Student: The target is a putative transcriptional regulator from Cyanophyceae: MNNNTQVLNKGHTNVEISPREELVLLALFNKELYGLQIPQAMEEASGGQRQMGIGTLYPVLHSLEKKGLVESRWGDEAREERGGARRRYYKLTGSGVTTLEAFQSFRSNLLTWQPS

The starting minibinder has 94 residues: SEEEKEENKAIADMALNMLQDITAHFVGDNKKGLKEFKEAAKSIKEAAKGAKLRKKAIKKAKDFQKELNKTLKDNKKKAALANKLIDKLMKLLQ

Co-folded model of the target and the binder:
Amino acid sequence: MNNNTQVLNKGHTNVEISPREELVLLALFNKELYGLQIPQAMEEASGGQRQMGIGTLYPVLHSLEKKGLVESRWGDEAREERGGARRRYYKLTGSGVTTLEAFQSFRSNLLTWQPS
Amino acid sequence: SEEEKEENKAIADMALNMLQDITAHFVGDNKKGLKEFKEAAKSIKEAAKGAKLRKKAIKKAKDFQKELNKTLKDNKKKAALANKLIDKLMKLLQ
């Protein structure tokens, strides 16, 4: 059972995501990042005003992956051959892109909404 | 229960991802650090089987932390960041 009360059985444009999840999707738009780059991107993009704690980051990434909005792979294969640690890289799925675009469209529509 | 097994696996997977990122960032090719990384990683993978195995994983994460502090002794800012990250990893395992 997911914690998304708005999940529809068809089309995934209405998948419920939190504000933190949306920020992570934005950070991953058109790029692939390993985990520690995501808080760095948020801090730099906000001029230091937004900081995501590491204890929050990995549960958010896990949730997004479970929702099918993000996918991951192990990178740095040559590192492991030398006994080193690999990093896990994350990118948006097609559903992740569609979900993000729907939220951006909703915000744009709301911004321009006029009473009758 | 199946729900407990899924939760334990998720915790172990998240903790392993954190450990891998921390190791890649702070340890590099340091052989003693990589030895402690491997011990901690093994224990975290085993913790997927049950919450009692998390205690062993926390102990191994502390051993990794001790070794990393030796490696970073000349860089206080880097050591502080590494310690903060490892503390969060251990809290996730609790």

Where do they meet?

Tutor: The binder's first helix lies across target Leu36, Tyr58, His62 and Trp74. It shares the target's Gly83 to Arg87 loop with the second helix, while the fourth reaches target Ile54. Every structure and binding effect here is predicted by computation rather than measured. Each step is compared with the baseline, the best design so far.

Student: What is your verdict on binder aspartate 21 to glutamine: a help, a hindrance, or neither?

Tutor: A large predicted hindrance. In the first helix, Asp21 touches target Leu36 and hydrogen-bonds to target Tyr58. With the longer, neutral glutamine, the binder cannot be placed reliably, suggesting that a short carboxylate matters here.

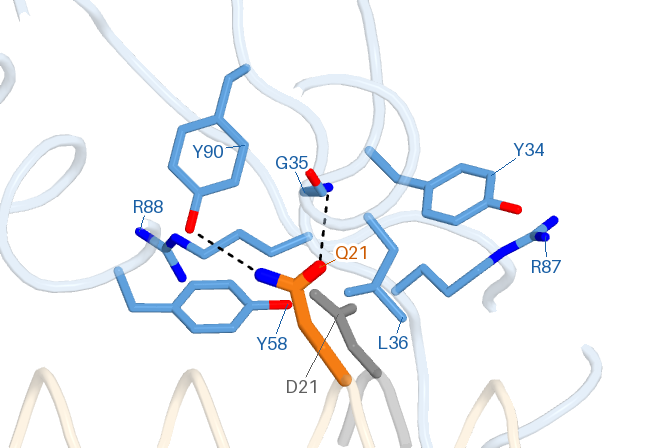
Binder aspartate 21 (gray) to glutamine (orange), with target residues including Leu36 and Tyr58 in blue. The close-ups each come from a single predicted structure, whose polar contacts are dashed; the description keeps to bonds found in a majority of the models.

Student: With alanine 24 to isoleucine, is binding tightened or loosened?

Tutor: Seemingly neither, as modelled, so alanine stays. This first-helix residue touches target Arg87, and its backbone hydrogen-bonds to target Arg79. Isoleucine lies along target Ala85 to Arg87 without that bond. Elsewhere, binder Asp13 gains a salt bridge to target Arg88 while binder His25 leaves target Leu36, so gains and losses may cancel.

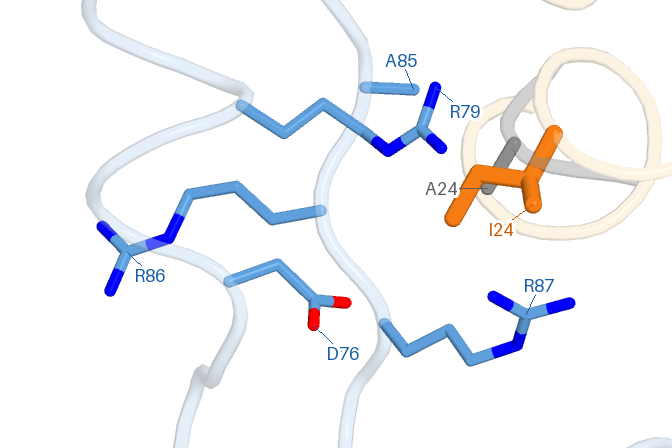
Alanine 24 to isoleucine, near target Arg79, Ala85 and Arg87.

Student: How does the glutamine 20 to asparagine substitution alter the interaction?

Tutor: The predicted interaction is greatly diminished. Gln20, in the first helix, rests against target Trp74 and hydrogen-bonds to the backbone of target Arg86. Asparagine yields no dependable binding arrangement; perhaps its shorter reach is insufficient in this design.

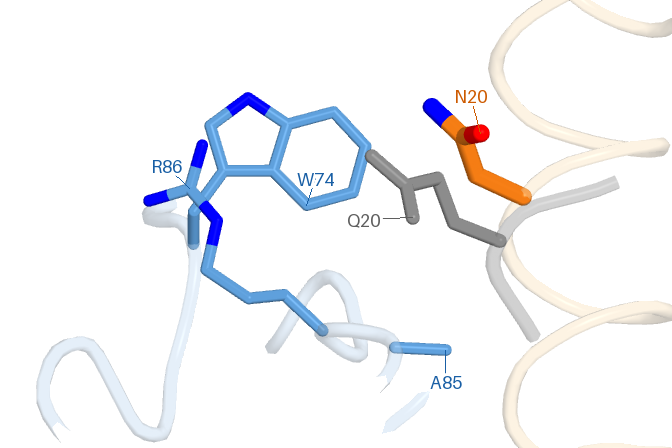
Glutamine 20 to asparagine, near target Trp74 and Arg86.

Student: Characterise the outcome of alanine 24 to glycine.

Tutor: Impaired binding is predicted, and the binder's placement becomes uncertain. Glycine removes the methyl group beside target Arg87 and tends to destabilise helices; either could contribute.

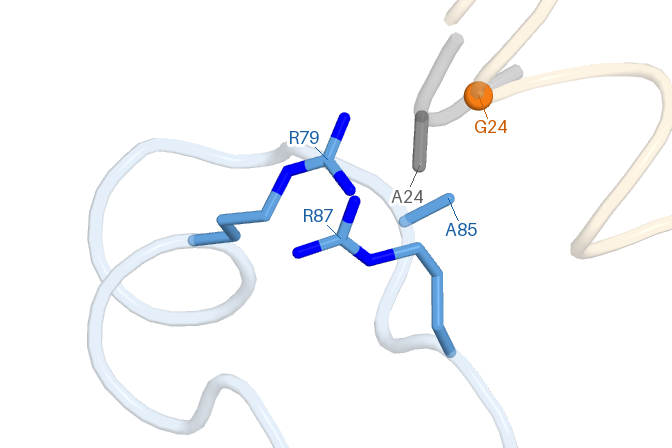
Alanine 24 to glycine, near target Arg79 and Arg87.

Student: Is asparagine 17 to threonine a help, a hindrance, or neither?

Tutor: A predicted help, and Thr17 enters the baseline. In the first helix, Asn17 touches target Tyr58 and hydrogen-bonds to target Tyr90. Threonine gives up that bond and sits against target Tyr58 and Arg88. Binder Asp21 gains a hydrogen bond to that arginine's backbone, and binder Asp29 a salt bridge to target Arg79. The compact side chain may let its neighbours settle closer.

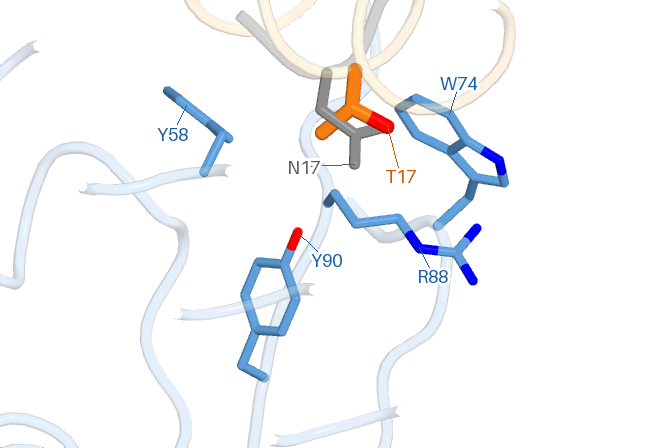
Asparagine 17 to threonine, near target Tyr58, Arg88 and Tyr90.

Student: Does aspartate 21 to histidine tighten or loosen binding?

Tutor: It loosens it greatly in the prediction, leaving no trustworthy arrangement. Asp21 now bonds to both target Tyr58 and the backbone of target Arg88, which a bulkier, mostly neutral ring probably cannot manage.

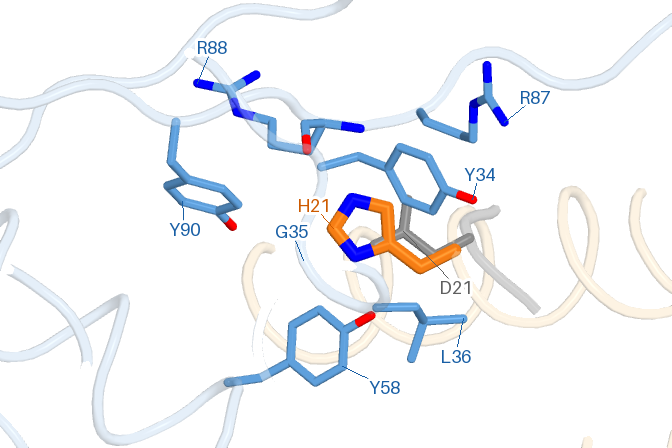
Aspartate 21 to histidine, overlaid on the earlier design's pose, near target Tyr58 and Arg88.

Student: State how threonine 17 to tryptophan alters the interaction.

Tutor: The modelled interaction is diminished. Tryptophan keeps threonine's partners and adds target His62 and Trp74. However, binder Asp21, Ala24 and Asp29 lose polar links to target Arg88, Arg79 and Arg82, respectively. The large ring seems to gain contact at its neighbours' expense.

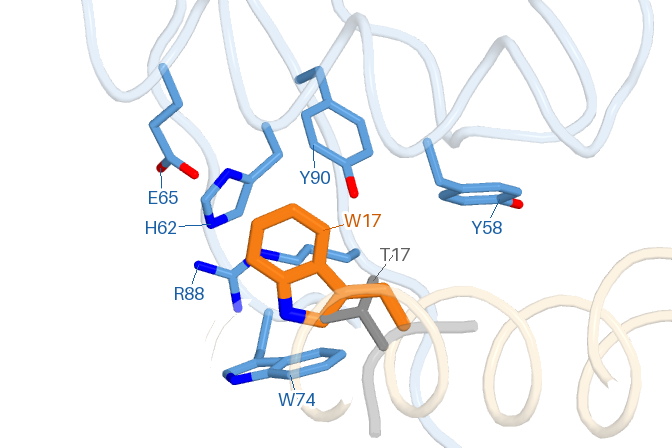
Threonine 17 to tryptophan, near target Tyr58, His62 and Trp74.

Student: What is the outcome of binder leucine 85 to alanine?

Tutor: Severely impaired binding, by prediction. From the fourth helix, leucine nestles against target Leu36 and Ile54, whereas alanine only grazes the latter. The binder shifts and loses first-helix contacts too, suggesting that this hydrophobic patch steadies the whole interface.

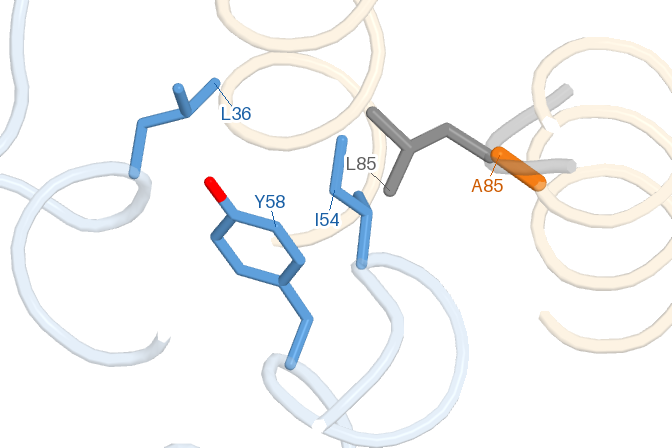
Leucine 85 to alanine, near target Leu36 and Ile54.

Student: Your verdict on aspartate 21 to tryptophan?

Tutor: A major predicted hindrance, with no convincing placement of the binder. The large indole probably crowds the site, and it cannot accept hydrogen bonds from target Tyr58 and Arg88 as a carboxylate can.

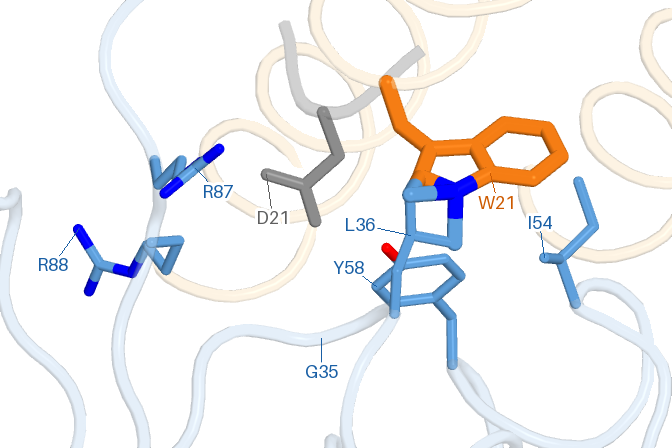
Aspartate 21 to tryptophan, near target Leu36, Tyr58 and Arg88.

Student: With methionine 18 to leucine, is binding tighter or looser?

Tutor: Much looser, as computed. Met18, in the first helix, leans on target Tyr58. Leucine keeps that contact and adds target Ile54, but binder Gln20 and Asp21 lose their bonds to the target backbone. A branched side chain may seat the helix less well than flexible methionine.

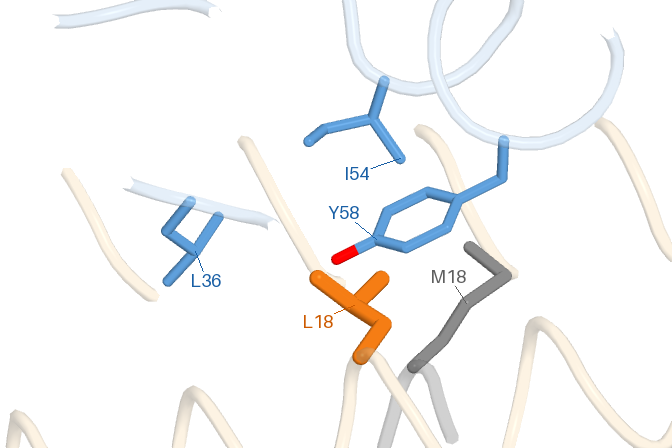
Methionine 18 to leucine, near target Ile54 and Tyr58.

Student: How does binder lysine 88 to aspartate alter the interaction?

Tutor: The predicted interaction is enhanced, and Asp88 joins Thr17 in the baseline. The fourth-helix lysine simply touches target Gly55. Aspartate touches target Ile54 as well and hydrogen-bonds to its backbone. These target residues begin a helix, where free backbone NH groups plausibly welcome a negative charge.

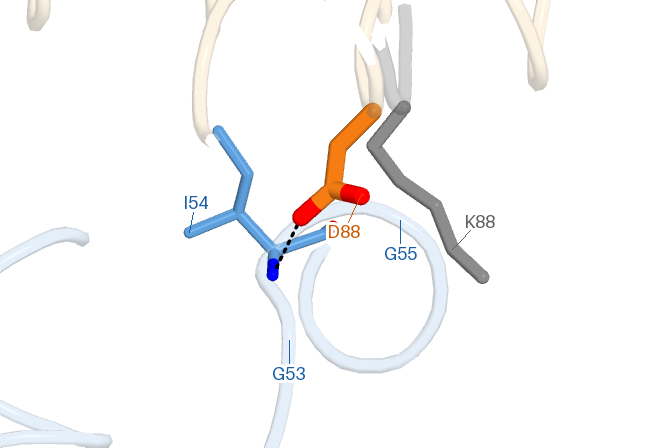
Lysine 88 to aspartate, with the old binder overlaid on the new pose, near target Ile54 and Gly55.

Student: Characterise the outcome of lysine 38 to tyrosine.

Tutor: Impaired binding is expected. This second-helix position trades contact with target Gly83 for target Gly84 and Ala85, while binder Ala24, Leu34 and Phe37 lose their contacts with that pair. The ring may displace them.

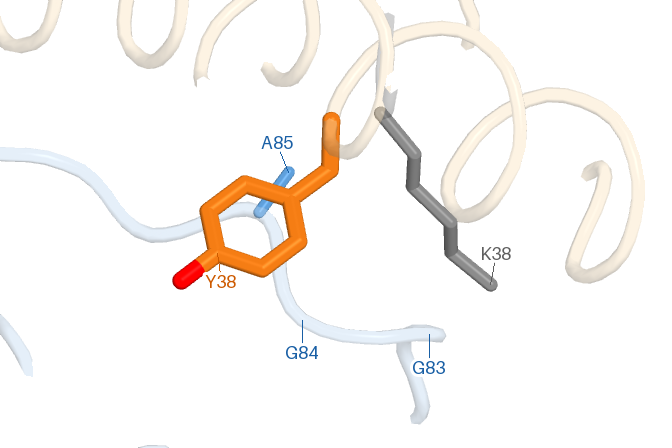
Lysine 38 to tyrosine, near target Gly83, Gly84 and Ala85.

Student: On this baseline, is glutamine 20 to asparagine a help, a hindrance, or neither?

Tutor: Neither, really, in the prediction, so glutamine stays. Asparagine preserves the contact with target Trp74 and the bond to target Arg86, and adds target Ala85. The same substitution is very costly in the starting design, so binder Thr17 and Asp88, between them, appear to make the interface more forgiving.

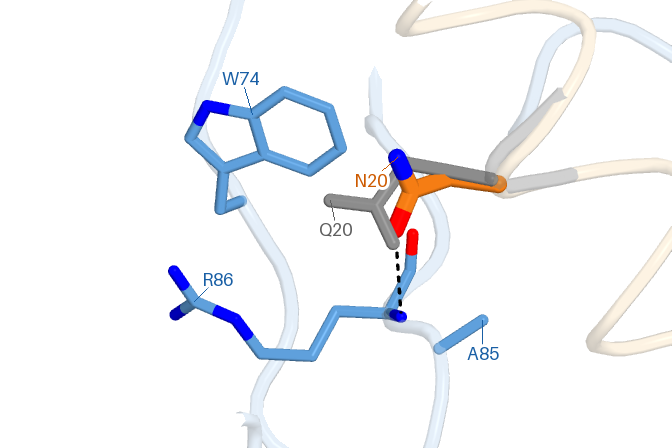
Glutamine 20 to asparagine, near target Trp74, Ala85 and Arg86.

Student: Does glutamine 20 to aspartate tighten or loosen binding?

Tutor: It loosens it, as modelled. Aspartate keeps both of glutamine's interactions, and only binder Leu34's contact with target Gly84 disappears, so the contacts explain little. Since similarly sized asparagine is tolerated on this baseline, charge may be responsible.

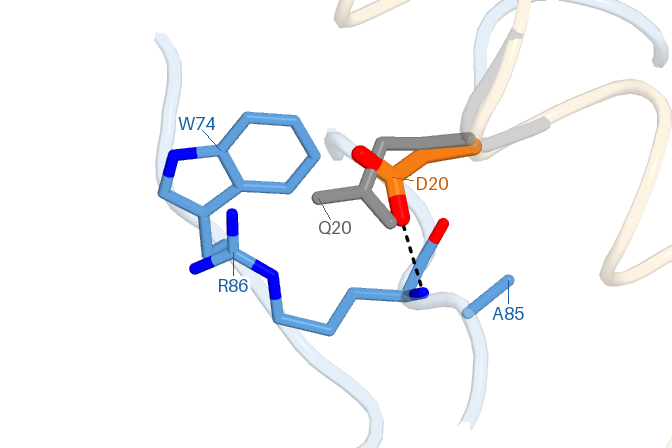
Glutamine 20 to aspartate, near target Trp74 and Arg86.

Student: State how binder leucine 85 to tyrosine alters the interaction.

Tutor: The computed interaction is enhanced, and this step is carried forward. Like leucine, tyrosine meets target Leu36 and Ile54, and binder Asp88 gains a hydrogen bond to the backbone of target Gly55. Given the result with alanine, a broader side chain probably covers this patch better.

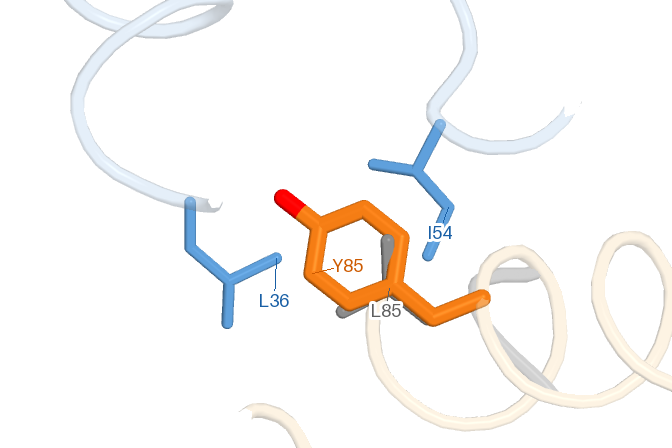
Leucine 85 to tyrosine, near target Leu36 and Ile54.

Student: What is the outcome of alanine 10 to valine?

Tutor: Essentially unchanged predicted binding, so alanine stays. In the first helix, Ala10 just brushes target His62. Valine makes fuller contact, apparently too peripheral to matter.

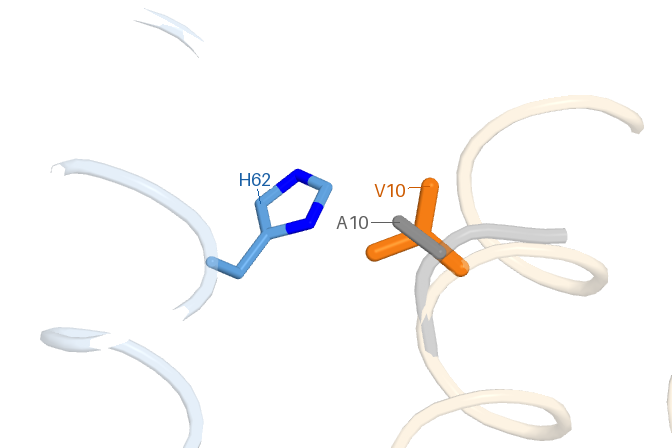
Alanine 10 to valine, near target His62.

Student: And your verdict on aspartate 21 to methionine?

Tutor: A large predicted hindrance. Methionine touches target Ile54 instead of Leu36 and makes neither of aspartate's hydrogen bonds. The binder shifts, losing contacts with target Gly84 and Ala85. Again, the carboxylate seems to hold the helix in position.

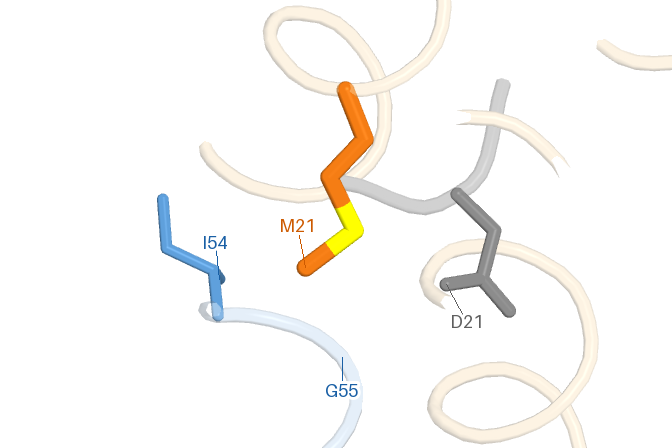
Aspartate 21 to methionine, with the old binder overlaid on the new pose, near target Ile54 and Gly55.

Student: Which design ranks best overall?

Tutor: The one carrying Thr17, Tyr85 and Asp88. Its interface is modelled with confidence, and it is predicted to bind far better than the start: SEEEKEENKAIADMALTMLQDITAHFVGDNKKGLKEFKEAAKSIKEAAKGAKLRKKAIKKAKDFQKELNKTLKDNKKKAALANKYIDDLMKLLQ

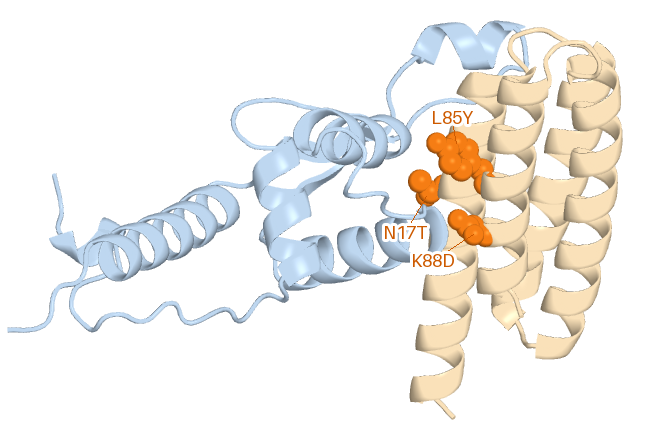
The final complex, with the target pale blue, the binder pale orange and the changed side chains as orange spheres.

Student: So what does this target want from a binder?

Tutor: The predictions favor a short carboxylate at binder position 21, bonded to target Tyr58 and the backbone of target Arg88; every replacement tried fares far worse. Around it they favor compact threonine at 17, flexible methionine at 18 and a neutral amide at 20, with glutamine the safer choice. On the fourth helix, they favor tyrosine at 85 over target Leu36 and Ile54, and aspartate at 88 to meet the backbone of target Ile54 and Gly55.

Extra hydrophobic bulk at binder positions 10 and 24 brings no clear predicted gain. The predictions argue against tryptophan at 17, leucine at 18, aspartate at 20, glycine at 24, tyrosine at 38 and alanine at 85. An added contact seems worth little if it costs the neighbouring residues their own.